# Single substitutions in a minibinder against a copepod MD-2-related protein

The target was an MD-2-related lipid-recognition protein-like protein from Calanoida, a group of copepods; the sequence may represent one domain of it. Structures and outcomes alike were computed, not measured: each substitution's effect was inferred from how a structure prediction model scored the interface. Whether any design really binds is unknown.

Target sequence: MKLQLSVLFSLLGLLGCMEAKLCFEECSDVGALQNVEIHGCYRRSTYPHKQNFRCRGRVGPPCTVVRGQTVYLDLKWTAGGFTNITQDVVWQSGFLDLPWAGMETDICKYTNNGSACSQPGIQGETNHLMFPIYISEYYPAGKYNLKWKIMEHPSLAELTCFLFTIKIV

Starting design, an 87-residue minibinder: MSEEKEKKIAVVLPVKEELKDELIKRLKEKAKVSITILKDPETDNPYAKITKEEKVKVKDELEEFEKRKELGKFVVKVLDEVIEESK

Here is the predicted structure of the unmutated complex.
Amino acid sequence: MKLQLSVLFSLLGLLGCMEAKLCFEECSDVGALQNVEIHGCYRRSTYPHKQNFRCRGRVGPPCTVVRGQTVYLDLKWTAGGFTNITQDVVWQSGFLDLPWAGMETDICKYTNNGSACSQPGIQGETNHLMFPIYISEYYPAGKYNLKWKIMEHPSLAELTCFLFTIKIV
Amino acid sequence: MSEEKEKKIAVVLPVKEELKDELIKRLKEKAKVSITILKDPETDNPYAKITKEEKVKVKDELEEFEKRKELGKFVVKVLDEVIEESK
Repeated sequence: MKLQLSVLFSLLGLLGCMEAKLCFEECSDVGALQNVEIHGCYRRSTYPHKQNFRCRGRVGPPCTVVRGQTVYLDLKWTAGGFTNITQDVVWQSGFLDLPWAGMETDICKYTNNGSACSQPGIQGETNHLMFPIYISEYYPAGKYNLKWKIMEHPSLAELTCFLFTIKIV
Repeated sequence: MSEEKEKKIAVVLPVKEELKDELIKRLKEKAKVSITILKDPETDNPYAKITKEEKVKVKDELEEFEKRKELGKFVVKVLDEVIEESK
């Protein structure tokens, strides 16, 4: 029974976790960023019998998202507390470093299962953002380098900051 | 001395070639913005940089952030209208 149960848990884990983790680089001195995942993205492996990959900061295979779909950024951090929460999503292309139009900035309804709209985030406790990103069918295919900053509003005090790449197809 | 600074307010939007001209037309109809089309050096795909034509006086970083947010919402609203009318 123990071996069968262990195998069953392993199989369930594989079915429930398909290449959601990102290669990322922190851009914050404050961050206790735990993990960064995108649910609904995938990686094409050049080694189909190997599903593991190693990140070197943001360097690694980008996660691929499909136009017309919504994917979910799944982010956990334990840095400073907040009374209100916002984000600033910056697209980086060559020497361009400007906010990506259309990324929602008011994120309390996506933070701590929506409780962040009425309850402060407490310093030292784990906070959880589950943010929907609609991938427009009208975006060009390609790689997109993003800088994602979570901040307190209105102070704009940085709570965490990270860089990553996605590939849109 | 707390001095207001004049800042260029701009945002970017990835834009497919087929929508580029209509998006530019509609943005210019509805606001005083300039649009520069840039290309991603890896993919050659166009990106629009949308800038308010007049610099905006802001007293601090928060006002600048709010002005970028306003511009972003406007740009997305226009894009959504263009998309809906193309169906």

In its modelled pose, the starting design lay across the target with its first and third strands, a loop and its second helix. Binder Val11, Val12 and Leu13 lined up beside target Trp91, Leu98 and Ala101, and the backbone of Val12 hydrogen-bonded with the backbones of Pro99 and Ala101. Binder Pro14, Lys16 and Leu19 faced a tyrosine-rich patch (Tyr138, Tyr139, Tyr144). Along helix 2, Leu62 and Phe65 covered Leu156, Lys69 formed a salt bridge with Asp106, and Ile83 rested on Tyr138.

Each mutant was compared with the best design so far, called the baseline. A substitution was carried forward only if its mutant was predicted to improve on that baseline.

## 1. V15Y

Val15 sat in the loop after strand 1, where it only grazed target Tyr138 and Pro140. The substitution offered a larger, aromatic side chain. For this binder, V15Y was predicted to be roughly binding-neutral. Tyr15 made the same marginal contacts as valine, so the added ring probably found little new surface to cover.

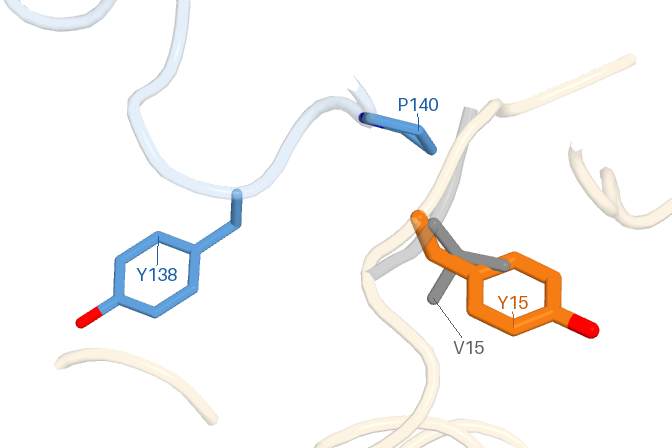
V15Y in close-up, with the old side chain in gray, the new one in orange and target residues Tyr138 and Pro140 in blue. The close-ups each come from a single predicted structure, whose polar contacts are dashed; only those that persist from model to model count as bonds in the text.

## 2. K49L

Lys49, on strand 3, lay against target Leu98. Leucine kept a hydrophobic chain but removed the positive charge. The K49L mutant was predicted to bind the target far less avidly than the baseline. The model no longer placed the binder with confidence, so there were no new contacts to read. Loss of the charge may have mattered, but the single contact with Leu98 does not explain so large an effect.

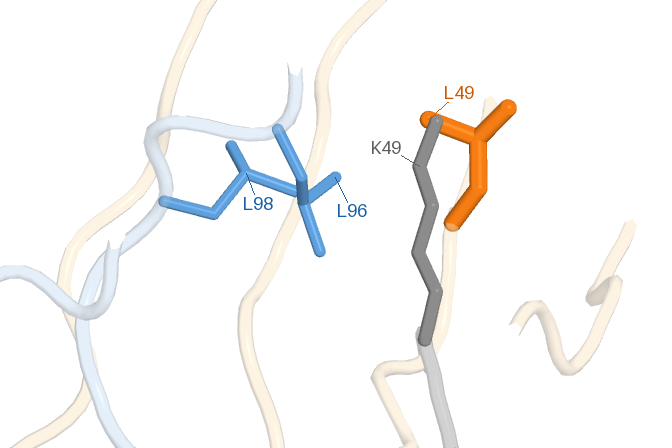
K49L laid onto the earlier design's pose, with target residues Leu96 and Leu98.

## 3. V11Y

Val11, on strand 1, packed against target Ala101. Tyrosine put a much bulkier side chain there. Should V11Y have been adopted, the target was predicted to be held more weakly. Tyr11 touched Pro99 and Trp100 as well as Ala101, while binder Tyr47 lost its contact with Tyr144. More contact did not mean a better prediction; the extra bulk may have fitted poorly.

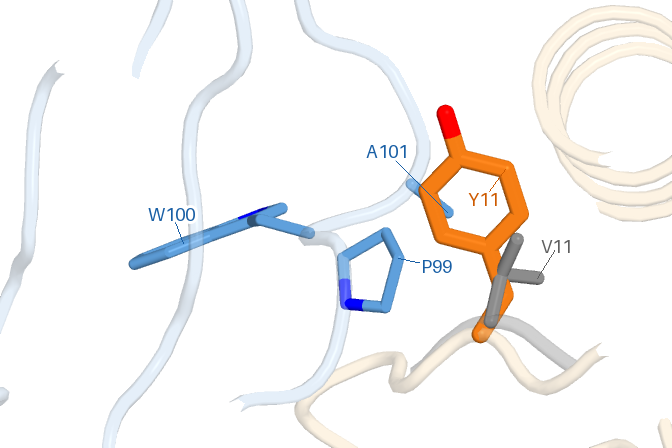
V11Y in close-up, with target residues Pro99, Trp100 and Ala101.

## 4. L38M

Leu38, on strand 2, came only marginally near target Leu96. Methionine is similarly hydrophobic but longer and more flexible. As assessed by the model, the L38M binder performed much like the baseline. Met38 now packed on Leu96, and binder Asp40 gained a hydrogen bond to Trp91, but Tyr47 again lost Tyr144. These gains and losses may roughly have cancelled.

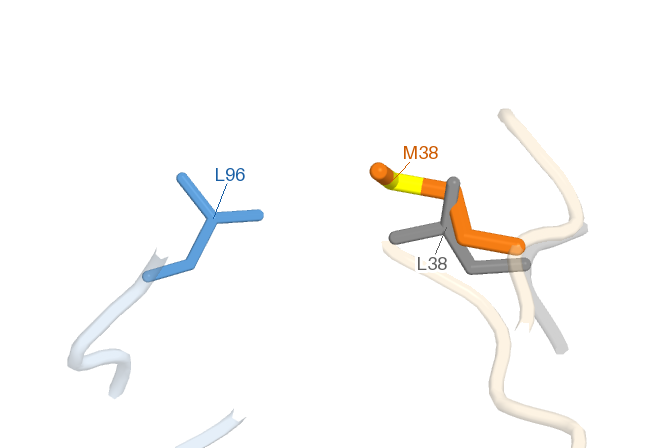
L38M in close-up, with target residue Leu96.

## 5. Y47Q

Tyr47, on strand 3, packed against target Trp91 and Tyr144. Glutamine exchanged its aromatic ring for a polar amide. The predicted call on Y47Q was that it did almost nothing to binding. Gln47 stayed against Trp91 and gained a hydrogen bond to Ser93, but gave up Tyr144. The new polar contact plausibly offset the lost aromatic one.

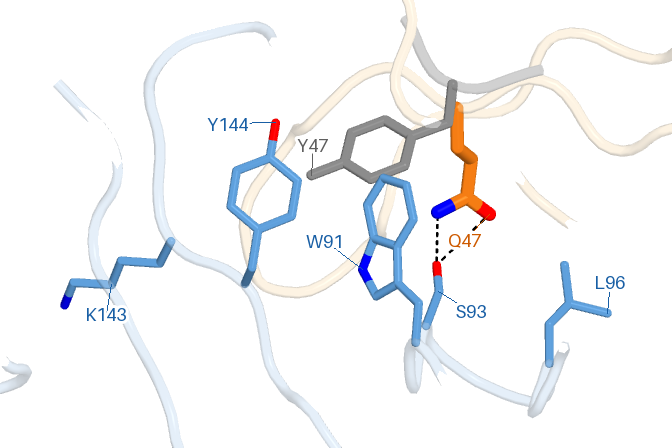
Y47Q in close-up, with target residues Trp91, Ser93, Leu96, Lys143 and Tyr144.

## 6. P14I

Pro14, in the loop after strand 1, packed on target Tyr139 and Tyr144. Isoleucine was also hydrophobic, but lacked the rigid ring. Introducing P14I into the binder was predicted to decrease its affinity for the target. Ile14 reached Trp91, Trp100, Pro140 and Tyr144 but no longer packed on Tyr139. Since hydrophobic contact remained plentiful, the loss of proline's rigidity is a plausible cause.

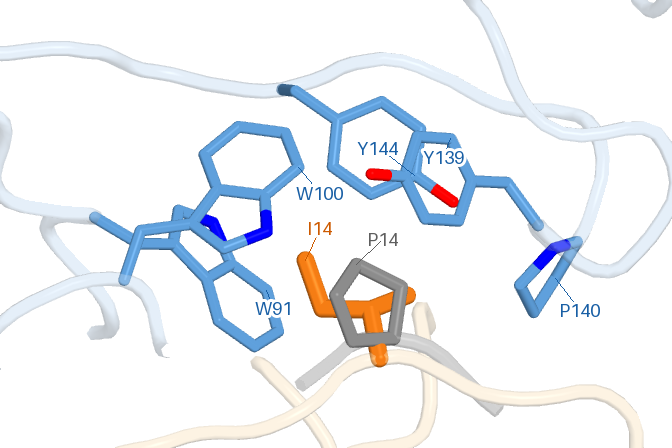
P14I in close-up, with target residues Trp91, Trp100, Tyr139, Pro140 and Tyr144.

## 7. E66K

Glu66, on helix 2, lay at the edge of contact with target His153. Lysine reversed its charge. For this binder, E66K was predicted to hinder binding severely. No confident placement remained from which to read contacts. A positive charge is probably less welcome than a negative one beside histidine, which can itself become positively charged.

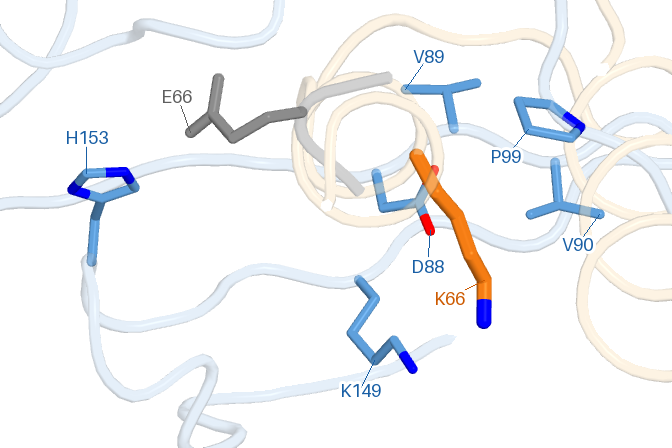
E66K laid onto the earlier design's pose, with target residues Asp88, Val89, Val90, Pro99, Lys149 and His153.

## 8. Y47H

This mutant returned to Tyr47, still packed on target Trp91 and Tyr144 in the baseline. Histidine offered a smaller, more polar ring. The Y47H mutant was predicted to bind the target about as well as the baseline. His47 kept Trp91, lost Tyr144 and gained a hydrogen bond to Ser93, just as glutamine had. The same trade of aromatic packing for a polar contact probably applied.

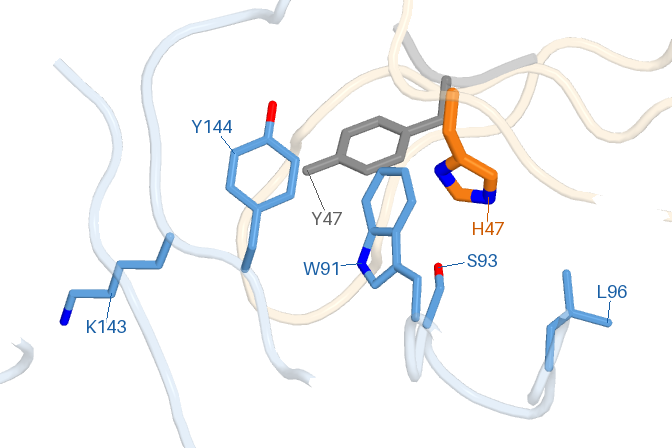
Y47H in close-up, with target residues Trp91, Ser93, Leu96, Lys143 and Tyr144.

## 9. L62G

Leu62, on helix 2, packed on target Pro154 and Leu156. Glycine removed the side chain altogether. Should L62G have been adopted, the target was predicted to be held more weakly. Gly62 retained only a marginal contact with Leu156. The lost hydrophobic surface, together with glycine's tendency to loosen helices, may account for this.

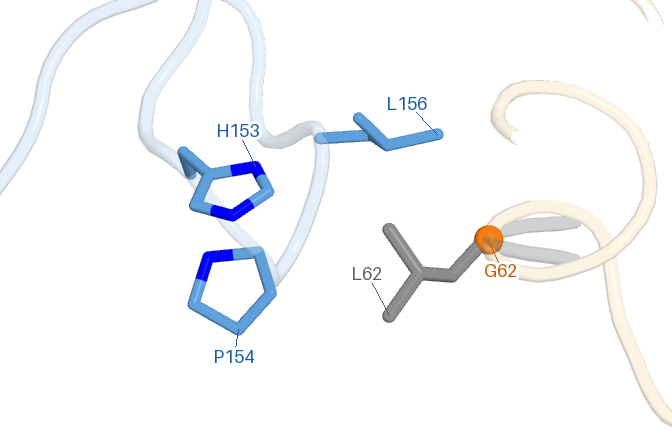
L62G in close-up, with target residues His153, Pro154 and Leu156.

## 10. L79F

Leu79, further along helix 2, had no steady contact with the target. Phenylalanine was larger and aromatic. As assessed by the model, the L79F binder outperformed the baseline. Phe79 packed on Tyr138 and Tyr139, while Tyr47 exchanged Tyr144 for Leu96. An aromatic ring suits a tyrosine-rich surface, which probably explains the gain. L79F was carried forward into the new baseline.

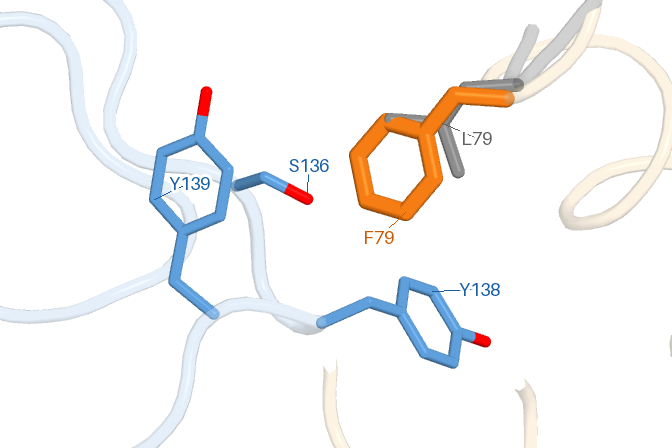
L79F in close-up, with target residues Ser136, Tyr138 and Tyr139.

## 11. V12F

Val12, on strand 1, packed on target Trp91 and Leu98, and its backbone hydrogen-bonded with those of Pro99 and Ala101. Phenylalanine stayed hydrophobic but was much larger. The predicted call on V12F was a sharp reduction in binding. The binder settled in a different pose, in which Phe12 had no steady target contact. The ring was probably too bulky for the original arrangement.

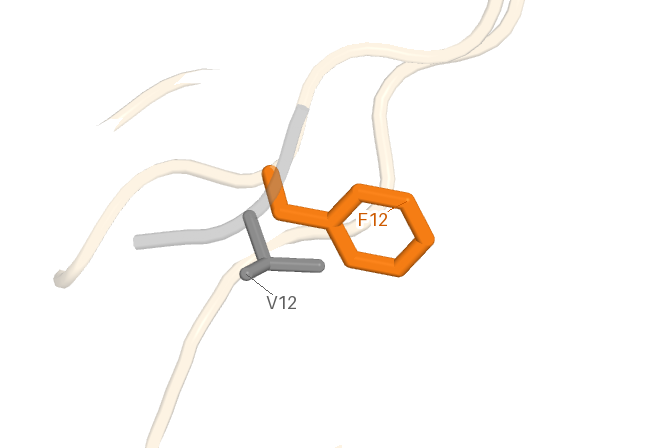
V12F in close-up, with the old binder laid onto the new pose and no target residue near enough to be drawn.

## 12. L62A

At Leu62, which still packed on target Pro154 and Leu156, alanine left a small hydrophobic side chain. Introducing L62A into the binder was predicted to leave its affinity for the target about unchanged. Ala62 only brushed Pro154 and Leu156, and a few contacts elsewhere were lost. Unlike glycine, alanine favors helices, which may be why this shortening was better tolerated, although the two mutants had different baselines.

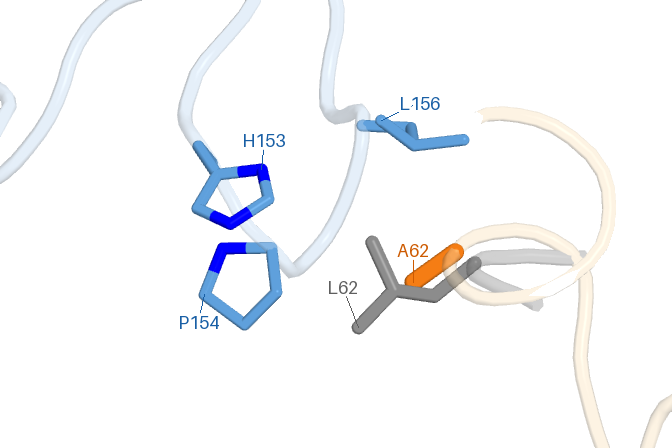
L62A in close-up, with target residues His153, Pro154 and Leu156.

## 13. A48L

Ala48, on strand 3, made no steady contact with the target. Leucine was larger and more hydrophobic. For this binder, A48L was predicted to help binding. Leu48 did not touch the target either; nearby, Asn45 gained packing on Tyr144, while Lys16 lost Tyr139. These small shifts do not clearly explain the improvement. A48L was carried forward, joining L79F in the baseline.

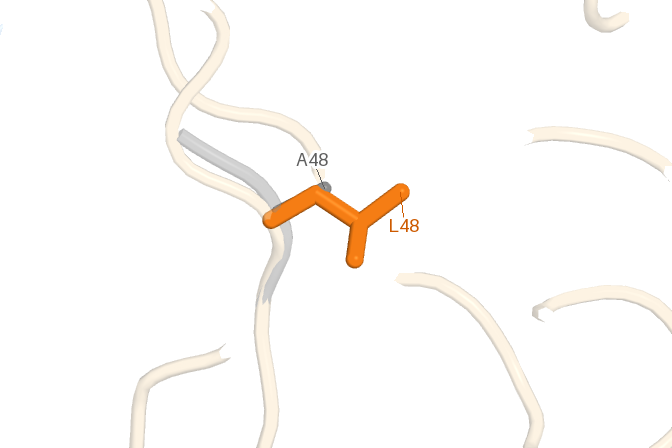
A48L in close-up, with no target residue near enough to be drawn.

## 14. I83Q

Ile83, near the end of helix 2, packed on target Tyr138. Glutamine was of similar length but polar. The I83Q mutant was predicted to bind the target far less avidly than the baseline. The model offered no confident pose to examine. A polar amide was probably a poor substitute for a hydrophobic side chain against the tyrosine ring.

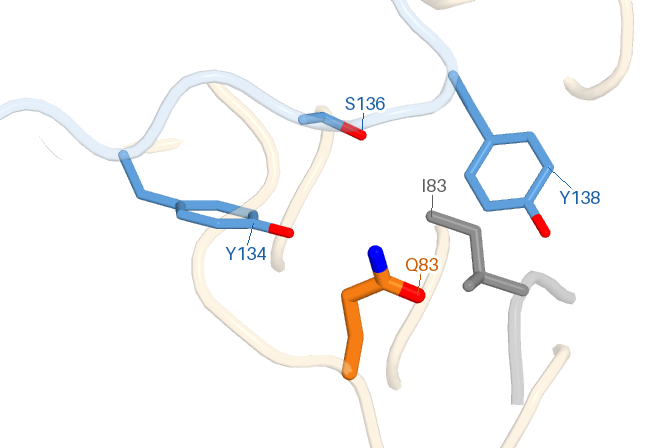
I83Q laid onto the earlier design's pose, with target residues Tyr134, Ser136 and Tyr138.

## 15. L19I

Leu19, on helix 1, also packed on target Tyr138. Isoleucine merely rearranged the same number of carbons. Should L19I have been adopted, the target was predicted to be held about equally tightly. Ile19 kept the contact with Tyr138, and small changes elsewhere went both ways. Equal size and similar hydrophobicity probably made the two interchangeable.

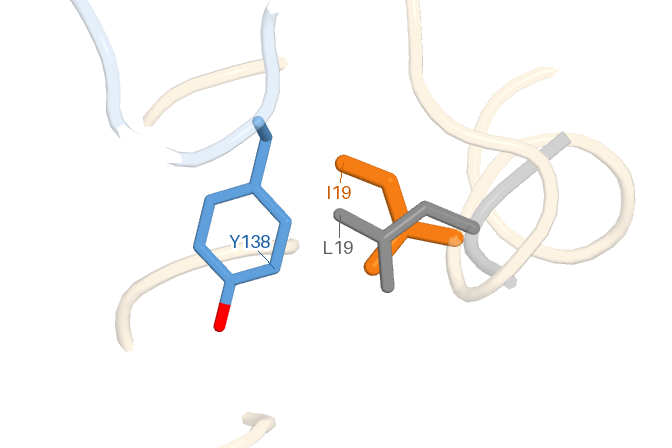
L19I in close-up, with target residue Tyr138.

## 16. P14S

In the current baseline, Pro14 packed on target Trp91, Trp100, Tyr139, Pro140 and Tyr144. Serine was small and polar. As assessed by the model, the P14S binder underperformed the baseline by a wide margin. No confident pose survived. Like isoleucine, serine lacks proline's rigid ring, and it also offers little hydrophobic surface to this aromatic cluster.

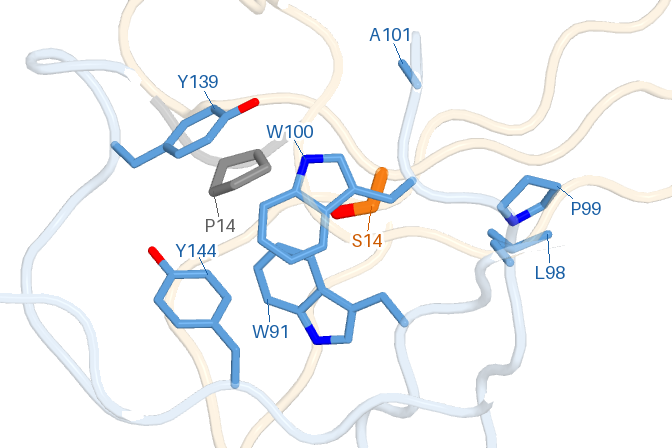
P14S laid onto the earlier design's pose, with target residues Trp91, Leu98, Trp100, Pro99, Ala101, Tyr139 and Tyr144.

## The final design

The best design was therefore the baseline carrying L79F/A48L, predicted to bind far more strongly than the starting design.

Final design: MSEEKEKKIAVVLPVKEELKDELIKRLKEKAKVSITILKDPETDNPYLKITKEEKVKVKDELEEFEKRKELGKFVVKVFDEVIEESK

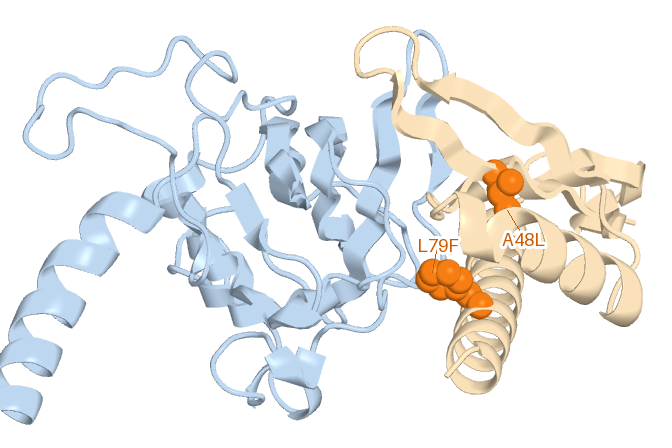
The whole final complex, with the target in pale blue, the binder in pale orange and the side chains that differ from the start as orange spheres.

## What this target wants from a binder

The predictions favored a compact hydrophobic strand beside target Trp91, Leu98 and Ala101. Valine served best of the residues tried at binder positions 11 and 12; tyrosine at 11 and phenylalanine at 12 were both unfavorable. Proline was preferred at 14, where neither isoleucine nor serine replaced it.

Against Tyr138 and Tyr139, the predictions favored phenylalanine at 79, a hydrophobic residue at 83, and either leucine or isoleucine at 19. At 62, leucine and alanine were both acceptable, but glycine was not. Glutamate suited position 66 near His153, and reversing its charge was to be avoided.

Lysine at 49 and leucine at 48 were also favored, though the contacts do not fully show why. Position 47 tolerated tyrosine, glutamine or histidine, and the single changes tried at 15 and 38 mattered little. The salt bridge between binder Lys69 and target Asp106 persisted in the final model; it was never tested by substitution, so keeping it is a sensible precaution rather than a demonstrated need.